# Fitting a helical minibinder to an AraC-like protein

The target is an AraC-like DNA-binding protein from Sphingobacterium, possibly one domain of a longer chain.

Target sequence: MNIIVSNMVCNRCIMVIEQILDSLDIKDYTVVMGQIKLSEDIPVDKMKNLTNKLHKVGFEVLEDKTEKTIASIKAAVVQYLDELANGEPLKMSSYITQHVYYDYSYLSYIFSKTANITIEKYFIELRVDKAKELLKYSSSDVSSIAHKLGFSSPQHFANQFKQYVGVTPSAFRKLHDVR

The site centers on a helix carrying Arg12, Met15, Val16 and Ile20. Nearby lie the nonpolar Val57 and Phe59 and the positively charged Lys53 and Lys56. The starting binder lays two helices and their connecting loop across this surface, and also reaches the target's C-terminal region.

Starting binder: GESREEREVRRSYFENIEYEYRKKMAFLLEALRRAREAGEDELVRIVQSVKEQNERDFAEAERRYG

Predicted structure:
Amino acid sequence: MNIIVSNMVCNRCIMVIEQILDSLDIKDYTVVMGQIKLSEDIPVDKMKNLTNKLHKVGFEVLEDKTEKTIASIKAAVVQYLDELANGEPLKMSSYITQHVYYDYSYLSYIFSKTANITIEKYFIELRVDKAKELLKYSSSDVSSIAHKLGFSSPQHFANQFKQYVGVTPSAFRKLHDVR
Amino acid sequence: GESREEREVRRSYFENIEYEYRKKMAFLLEALRRAREAGEDELVRIVQSVKEQNERDFAEAERRYG
Repeated sequence: MNIIVSNMVCNRCIMVIEQILDSLDIKDYTVVMGQIKLSEDIPVDKMKNLTNKLHKVGFEVLEDKTEKTIASIKAAVVQYLDELANGEPLKMSSYITQHVYYDYSYLSYIFSKTANITIEKYFIELRVDKAKELLKYSSSDVSSIAHKLGFSSPQHFANQFKQYVGVTPSAFRKLHDVR
Repeated sequence: GESREEREVRRSYFENIEYEYRKKMAFLLEALRRAREAGEDELVRIVQSVKEQNERDFAEAERRYG
């Protein structure tokens, strides 16, 4: 059972949702940005209680077809990012339309109008977060990281990373070197 | 010895951490306001706990990079 949730704007949202699930004695869950994944369906009364508690802290459970399409686009972008390290041959737009059966111009329009962010900006934000993980937790050099994440060059990677994080990849790694 | 350039890098990094902290705190304060308005004592406790963790994480970042 997958529950699509709007207004998850940061990782602290995941913590709040996880603690709400625990408080309702709901087990065997995974919470990711935009989704609550349950191993089994929950009773209707628990689902109503969960939905009400989520609403009372500013989340919304999505039932609308358009909103479900937005969540499907986000999932496809996450999957695309993971496939770049494996040499994914498709552009992101083509990859998305293979997984969400609409024209890309339509998907781009409804995503930016409904989610208040372009698909391209959303992808950039996810890719930067992955870059932070690789810089902190691997010994891969900056050039290898740029290649794994599908950057056209190490310079493109460094520029975009600095724009979003405030420092270069090399400086970020140095700041997180606790040894 | 921290060089001028090293100080500027650390300051720029901390400013980004501070921006992210304020964004997270804005969400948590609104969630807390909503939970209190709804009279949901357990939700208030949950949001307060996450808010306190966010504050602890920022205090550590301030100590290290501030």

No experiment stands behind what follows: the structures and binding outcomes are all computed predictions. Each variant edits the binder and is compared with the running best, initially the starting design.

## The second helix and the loop

What do Leu43Arg and Val50Ile do together? Predicted binding is much weaker. In the binder's second helix, Leu43 rests against the target's Ile20, Lys53, Lys56 and Val57, and Val50 against Arg12, Met15 and Val16. The variant has no reliable docking position. Arginine beside the target's lysines is a plausible problem, but the larger isoleucine could also contribute.

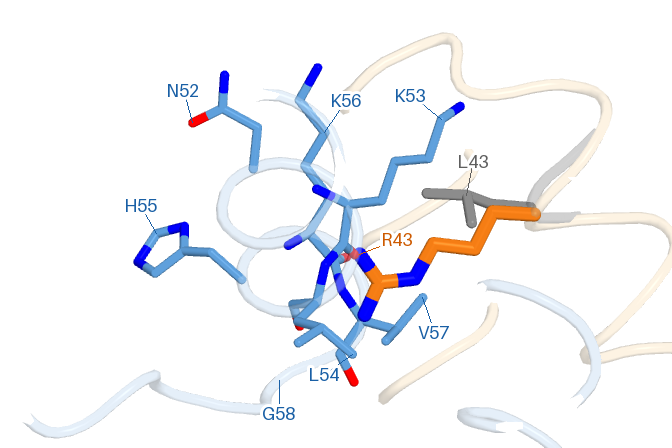
Leu43Arg overlaid on the earlier pose near target Lys53, Lys56 and Val57, with the old side chain gray, the new one orange and target residues blue. Each close-up shows one of several predicted models, with close polar atoms joined by dashes; the discussion ignores those that don't recur across predictions.

How about Glu42Ala with Gln53Ile, both in the second helix? The pair is expected to help, and becomes the running best. Binder Glu42 only grazes the target's Ser23, and alanine makes no lasting contact. Binder position 53 touches the target's Met15 before and after. Nonpolar isoleucine may suit methionine better than glutamine does, though the edits cannot be credited separately.

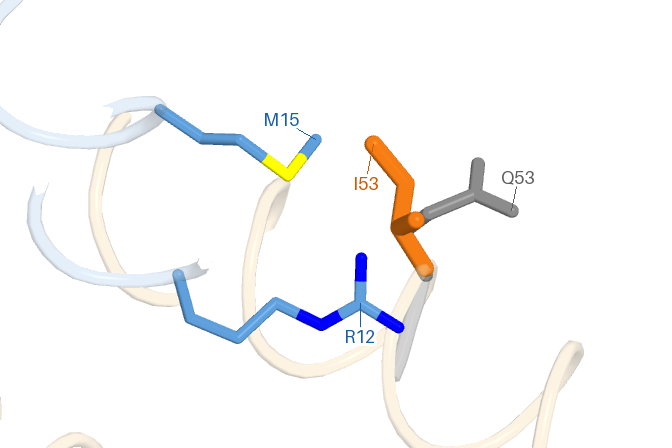
Gln53Ile beside the target's Arg12 and Met15.

What if the second helix takes Asn54Tyr? This variant is expected to be a much weaker binder. Asn54 lies against the target's Arg12 and hydrogen-bonds to it. With tyrosine, no dependable pose emerges, suggesting that a large ring cannot stand in for the compact amide.

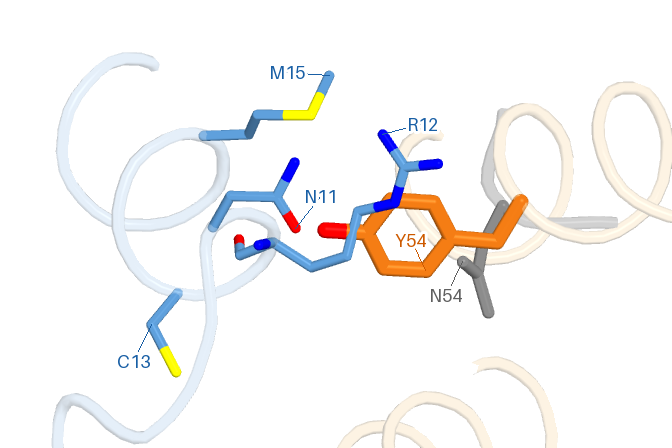
Asn54Tyr overlaid on the earlier pose near target Asn11, Arg12, Cys13 and Met15.

What comes of shortening two acidic side chains with Glu6Asp and Glu40Asp? Predicted binding is about the same, so the running best stays. In the binder's first helix, Asp6 gains a salt bridge to the target's Lys174. In the loop, Asp40 preserves the glutamate's salt bridges to target Lys53 and Lys56, so either acid seems able to reach them.

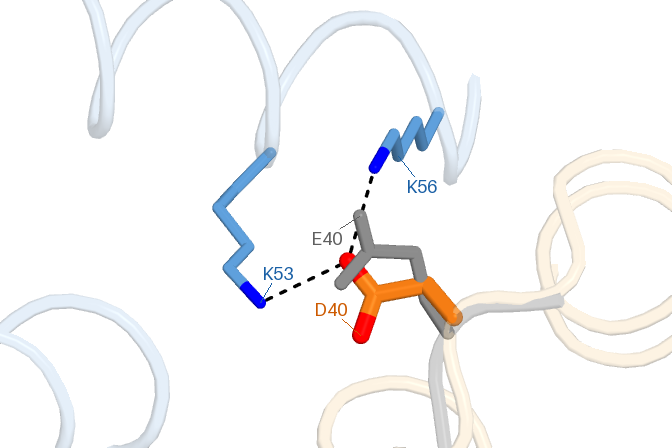
Glu40Asp with the target's Lys53 and Lys56.

How does Asn54Val fare? It is expected to hurt badly. Valine still touches the target's Arg12 but cannot hydrogen-bond through its side chain. Binder Ser49 gains a hydrogen bond to target Gln19, while binder Leu28 and Arg34 lose contact with target Arg12 and Val57, respectively. Taken with the tyrosine result, this suggests that position 54 needs both compactness and suitable polar chemistry.

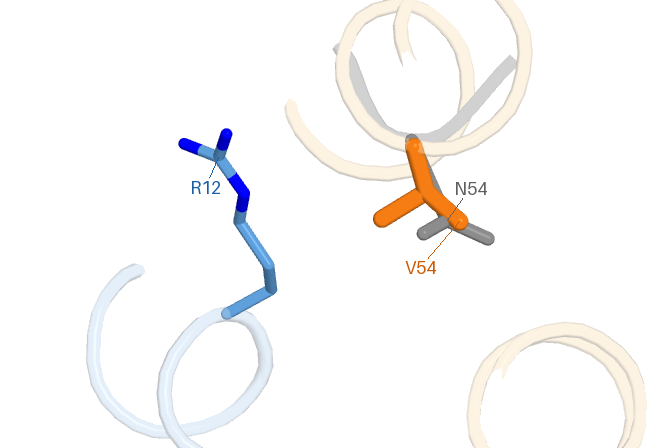
Asn54Val next to the target's Arg12.

## The first helix and the loop

What happens with Tyr13Leu and Asn16His? Predicted binding hardly changes, and neither edit is kept. Binder Tyr13 sits among the target's Val165, Val167, Phe172, Leu175 and His176, hydrogen-bonding to the last; leucine finds no steady partner. Binder Asn16 bonds to the backbone of target Tyr164, whereas histidine only brushes Ala85, Lys130 and Lys148 as the binder shifts. The C-terminal patch therefore looks dispensable.

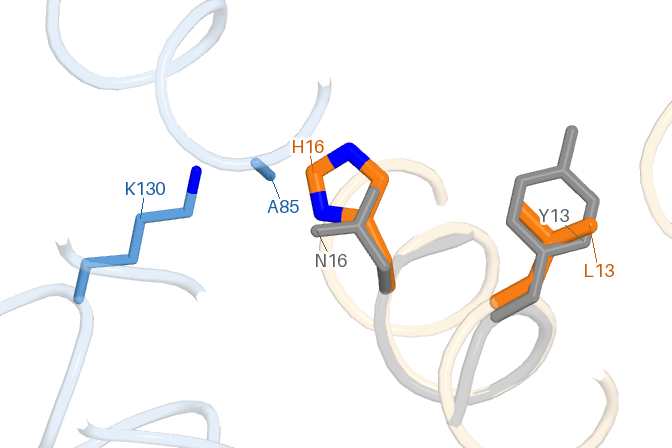
Tyr13Leu and Asn16His near target Ala85 and Lys130, with the old binder overlaid on the new pose.

And Val9Ile together with Phe27Tyr? The result is expected to be a weaker binder. Binder Ile9 adds the target's Ala171 to an existing contact with Val167. Binder Phe27 nestles against target Val9, Cys13 and Phe59; tyrosine loses Val9 and hydrogen-bonds to the backbone of Val57, which binder Arg34 no longer touches. The hydroxyl may disturb this mostly nonpolar patch, although either edit could be responsible.

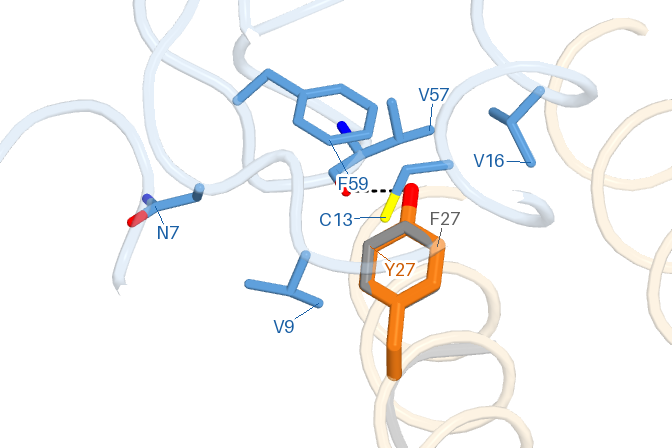
Phe27Tyr among the target's Val9, Cys13, Val57 and Phe59.

What does Glu18Gln do alongside Glu40Asp? Predicted binding is stronger, and both edits join the running best. Binder position 18 has no steady target contact in either form. Asp40 keeps the salt bridges to target Lys53 and Lys56 and now also lies snugly against Lys53, while binder Phe27 loses target Val9. These contacts do not clearly explain the gain, especially as Glu40Asp made no difference when paired with Glu6Asp.

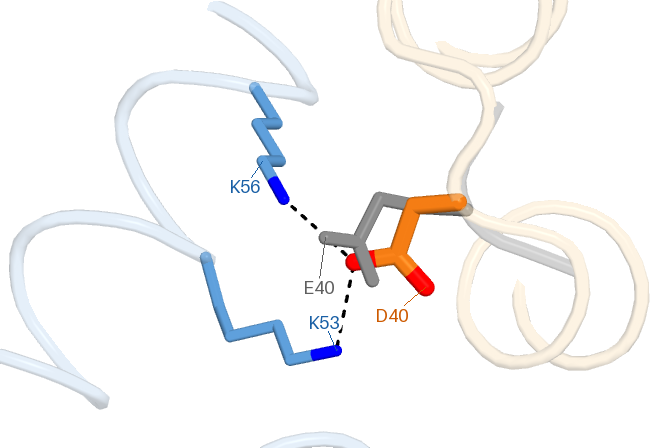
Glu40Asp alongside target Lys53 and Lys56.

What is the effect of Ala35Leu, near the end of the first helix? Predicted binding is far weaker. Alanine just skims the target's Lys56 and Val57, and leucine presses against them. However, binder Arg34 loses target Val57 and Gly58, and binder Ala38 loses Lys56. The larger side chain probably props the helix away from the surface.

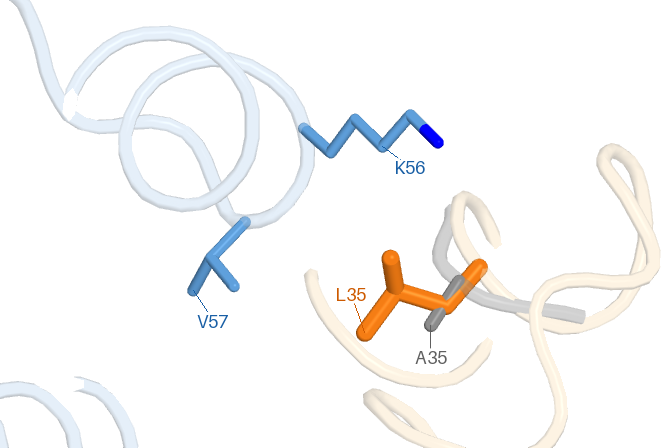
Ala35Leu by target Lys56 and Val57, with the old binder overlaid on the new pose.

What about Asp40Gly in the loop? This edit is expected to hurt severely. Glycine removes the carboxylate that pairs with the target's Lys53 and Lys56, and the binder no longer settles into a trustworthy pose. The charge pairing likely anchors the loop, though glycine's flexibility may add to the damage.

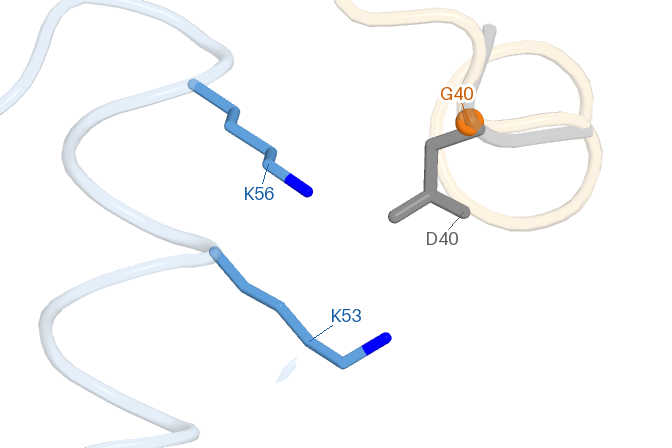
Asp40Gly with the target's Lys53 and Lys56.

Where does Lys24Ser lead? It is expected to help, and is carried into the running best. In the first helix, Lys24 touches the target's Cys10 and Arg12, placing positive charges close together. Serine keeps the Arg12 contact and plausibly relieves that repulsion. Farther along the helix, binder Arg11 now meets target Ser140, and binder Glu15 hydrogen-bonds to Ser138 and Ser140, which may also contribute.

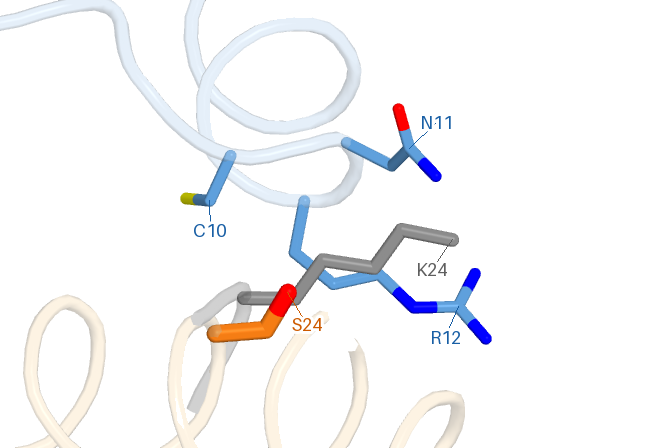
Lys24Ser near target Cys10, Asn11 and Arg12, with the old binder overlaid on the new pose.

## Across both helices

What follows from Ala35Trp and Leu43Met? The variant is expected to be a far weaker binder. In the running best, Ala35 sits close enough for a backbone-to-backbone hydrogen bond with the target's Lys56. Tryptophan trades this for packing against Lys56 and Val57, and binder Arg34 and Ala38 lose the same contacts as with leucine. Methionine retains only target Ile20 from Leu43's partners. Crowding at position 35 fits again, but its share is uncertain.

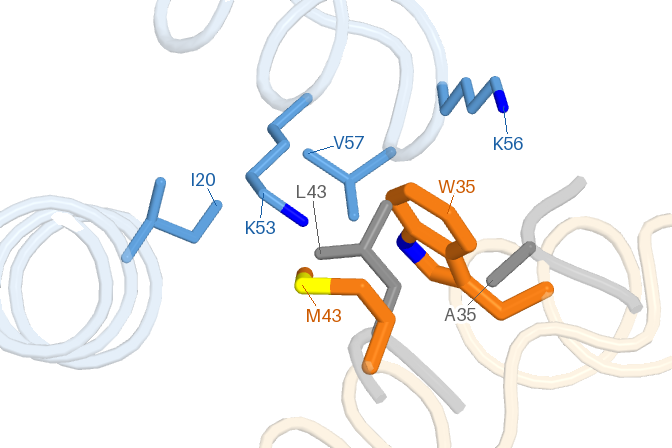
Leu43Met and Ala35Trp among target Ile20, Lys53, Lys56 and Val57.

How do Val50Tyr and Asn54Asp work out? Predicted binding is much weaker. Tyrosine keeps valine's partners and adds a hydrogen bond to the target's Gln19, while aspartate forms a salt bridge with Arg12. Among other changes, though, binder Ile46 loses target Ile20 and binder Ile53 loses Met15. The ring may lift the second helix out of place; aspartate's own effect cannot be separated.

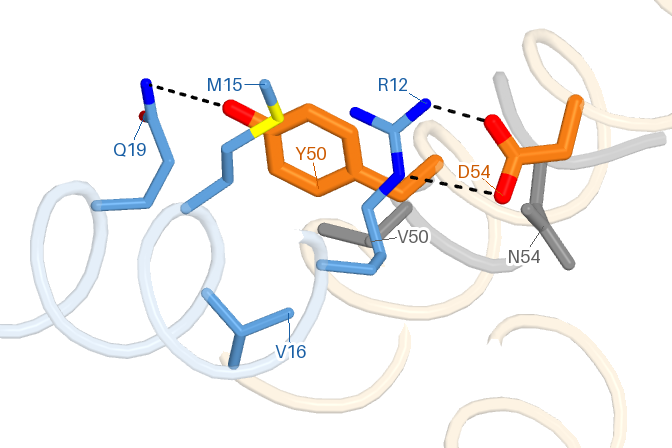
Val50Tyr and Asn54Asp facing target Arg12, Met15, Val16 and Gln19.

What about pairing Tyr19Arg with Ile53Gln? The combination is expected to hurt. Binder Tyr19 leans on the target's Lys130 and Glu133, where arginine makes no lasting contact. Binder Gln53 still touches target Met15. The first helix shifts from target Ser138, Ser140 and Lys148 back toward Gly166, Val167 and Phe172. This fits a preference for isoleucine at 53, but losing the tyrosine could equally explain it.

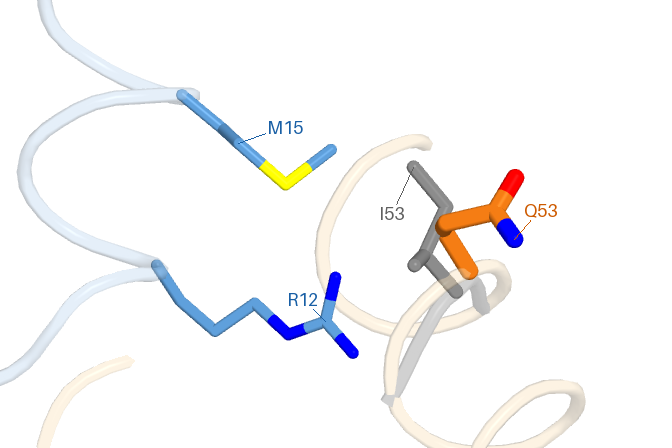
Ile53Gln near target Arg12 and Met15, with the old binder overlaid on the new pose.

What do Phe27Gln and Asp40Tyr bring? Predicted binding drops sharply. Binder Phe27 now sits against the target's Cys10, Cys13, Val16 and Phe59. Glutamine gives up Val16 and Phe59 and bonds to the backbone of Asn7, Val9 and Cys10. Binder Tyr40 touches target Lys56 but cannot form salt bridges, and the pose shifts. The new hydrogen bonds apparently cannot offset the combined loss of aromatic packing and charge pairing.

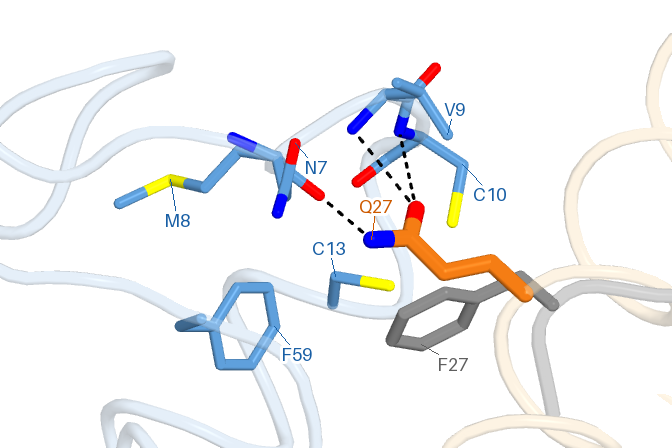
Phe27Gln near target Asn7, Val9, Cys10, Cys13 and Phe59, with the old binder overlaid on the new pose.

## The edge around target Tyr137 and Lys148

What does Ser12Leu change? Predicted binding stays about level, and the edit is set aside. The backbone of binder Ser12 hydrogen-bonds to the target's Lys148, while leucine holds no steady contact. Binder Arg11 also loses target Ser140, and binder Glu15 its bonds to Ser138 and Lys148. These polar links seem to contribute little, perhaps because water competes for them.

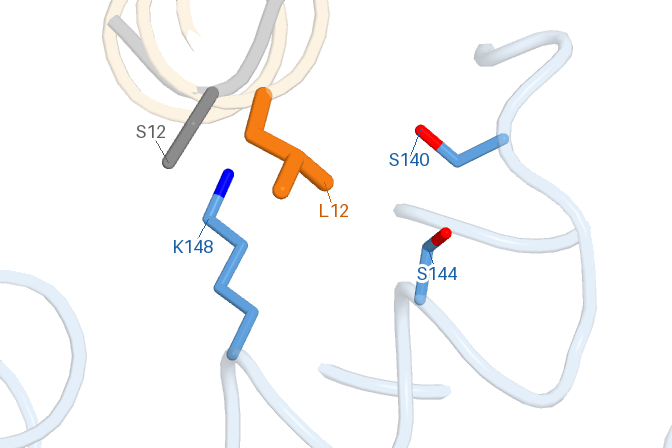
Ser12Leu near the target's Ser140, Ser144 and Lys148.

How does Gln18His compare? It is expected to make little difference, leaving the running best unchanged. Binder Gln18 scarcely reaches the target's Tyr137, whereas histidine rests against it and hydrogen-bonds to its backbone. Binder Arg22 also bonds to Tyr137, but binder Ala35 loses its backbone bond to target Lys56. Gains and losses may simply cancel.

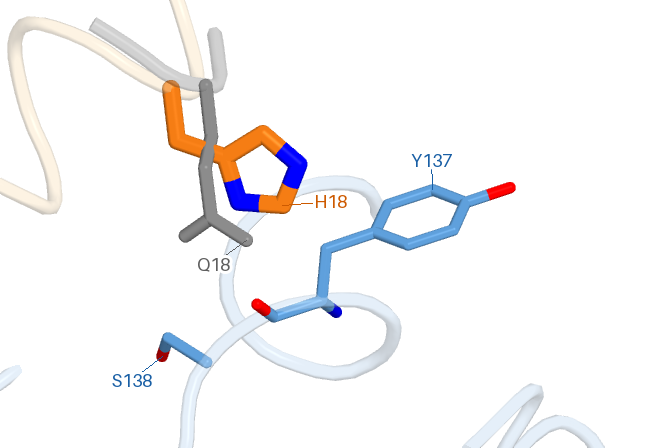
Gln18His beside the target's Tyr137 and Ser138.

## What this target wants

The best design overall carries Glu18Gln, Lys24Ser, Glu40Asp, Glu42Ala and Gln53Ile. Its modelled interface is confident, and it is expected to be a much stronger binder than the starting design.

Best binder: GESREEREVRRSYFENIQYEYRKSMAFLLEALRRAREAGDDALVRIVQSVKEINERDFAEAERRYG

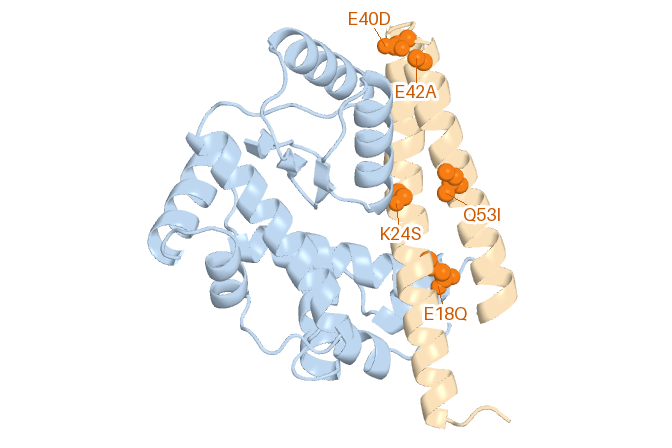
The whole final complex, with the target pale blue, the binder pale orange and side chains that differ from the start shown as orange spheres.

Around the target's Arg12, the predictions favor asparagine at binder position 54 and a small, neutral serine at 24, with binder Asp57 supplying a salt bridge. At target Lys53 and Lys56, they favor an acid at binder position 40, and a small alanine at 35 that lets the helix sit close.

Between these charged sites, the predictions favor nonpolar side chains on the binder: Phe27 against target Cys13, Val16 and Phe59, Leu43 against Ile20 and Val57, and Val50 and Ile53 against Met15. These preferences are less certain because they come from paired edits.

The things to avoid are positive charge beside target Arg12, bulk at binder position 35, loss of the acid at 40, tyrosine or valine at 54, and probably polar groups at 27 or 43 and a large ring at 50. Contacts near target Lys148 and the C-terminus appear more negotiable, and extra hydrogen bonds are not expected to help when they cost the central packing.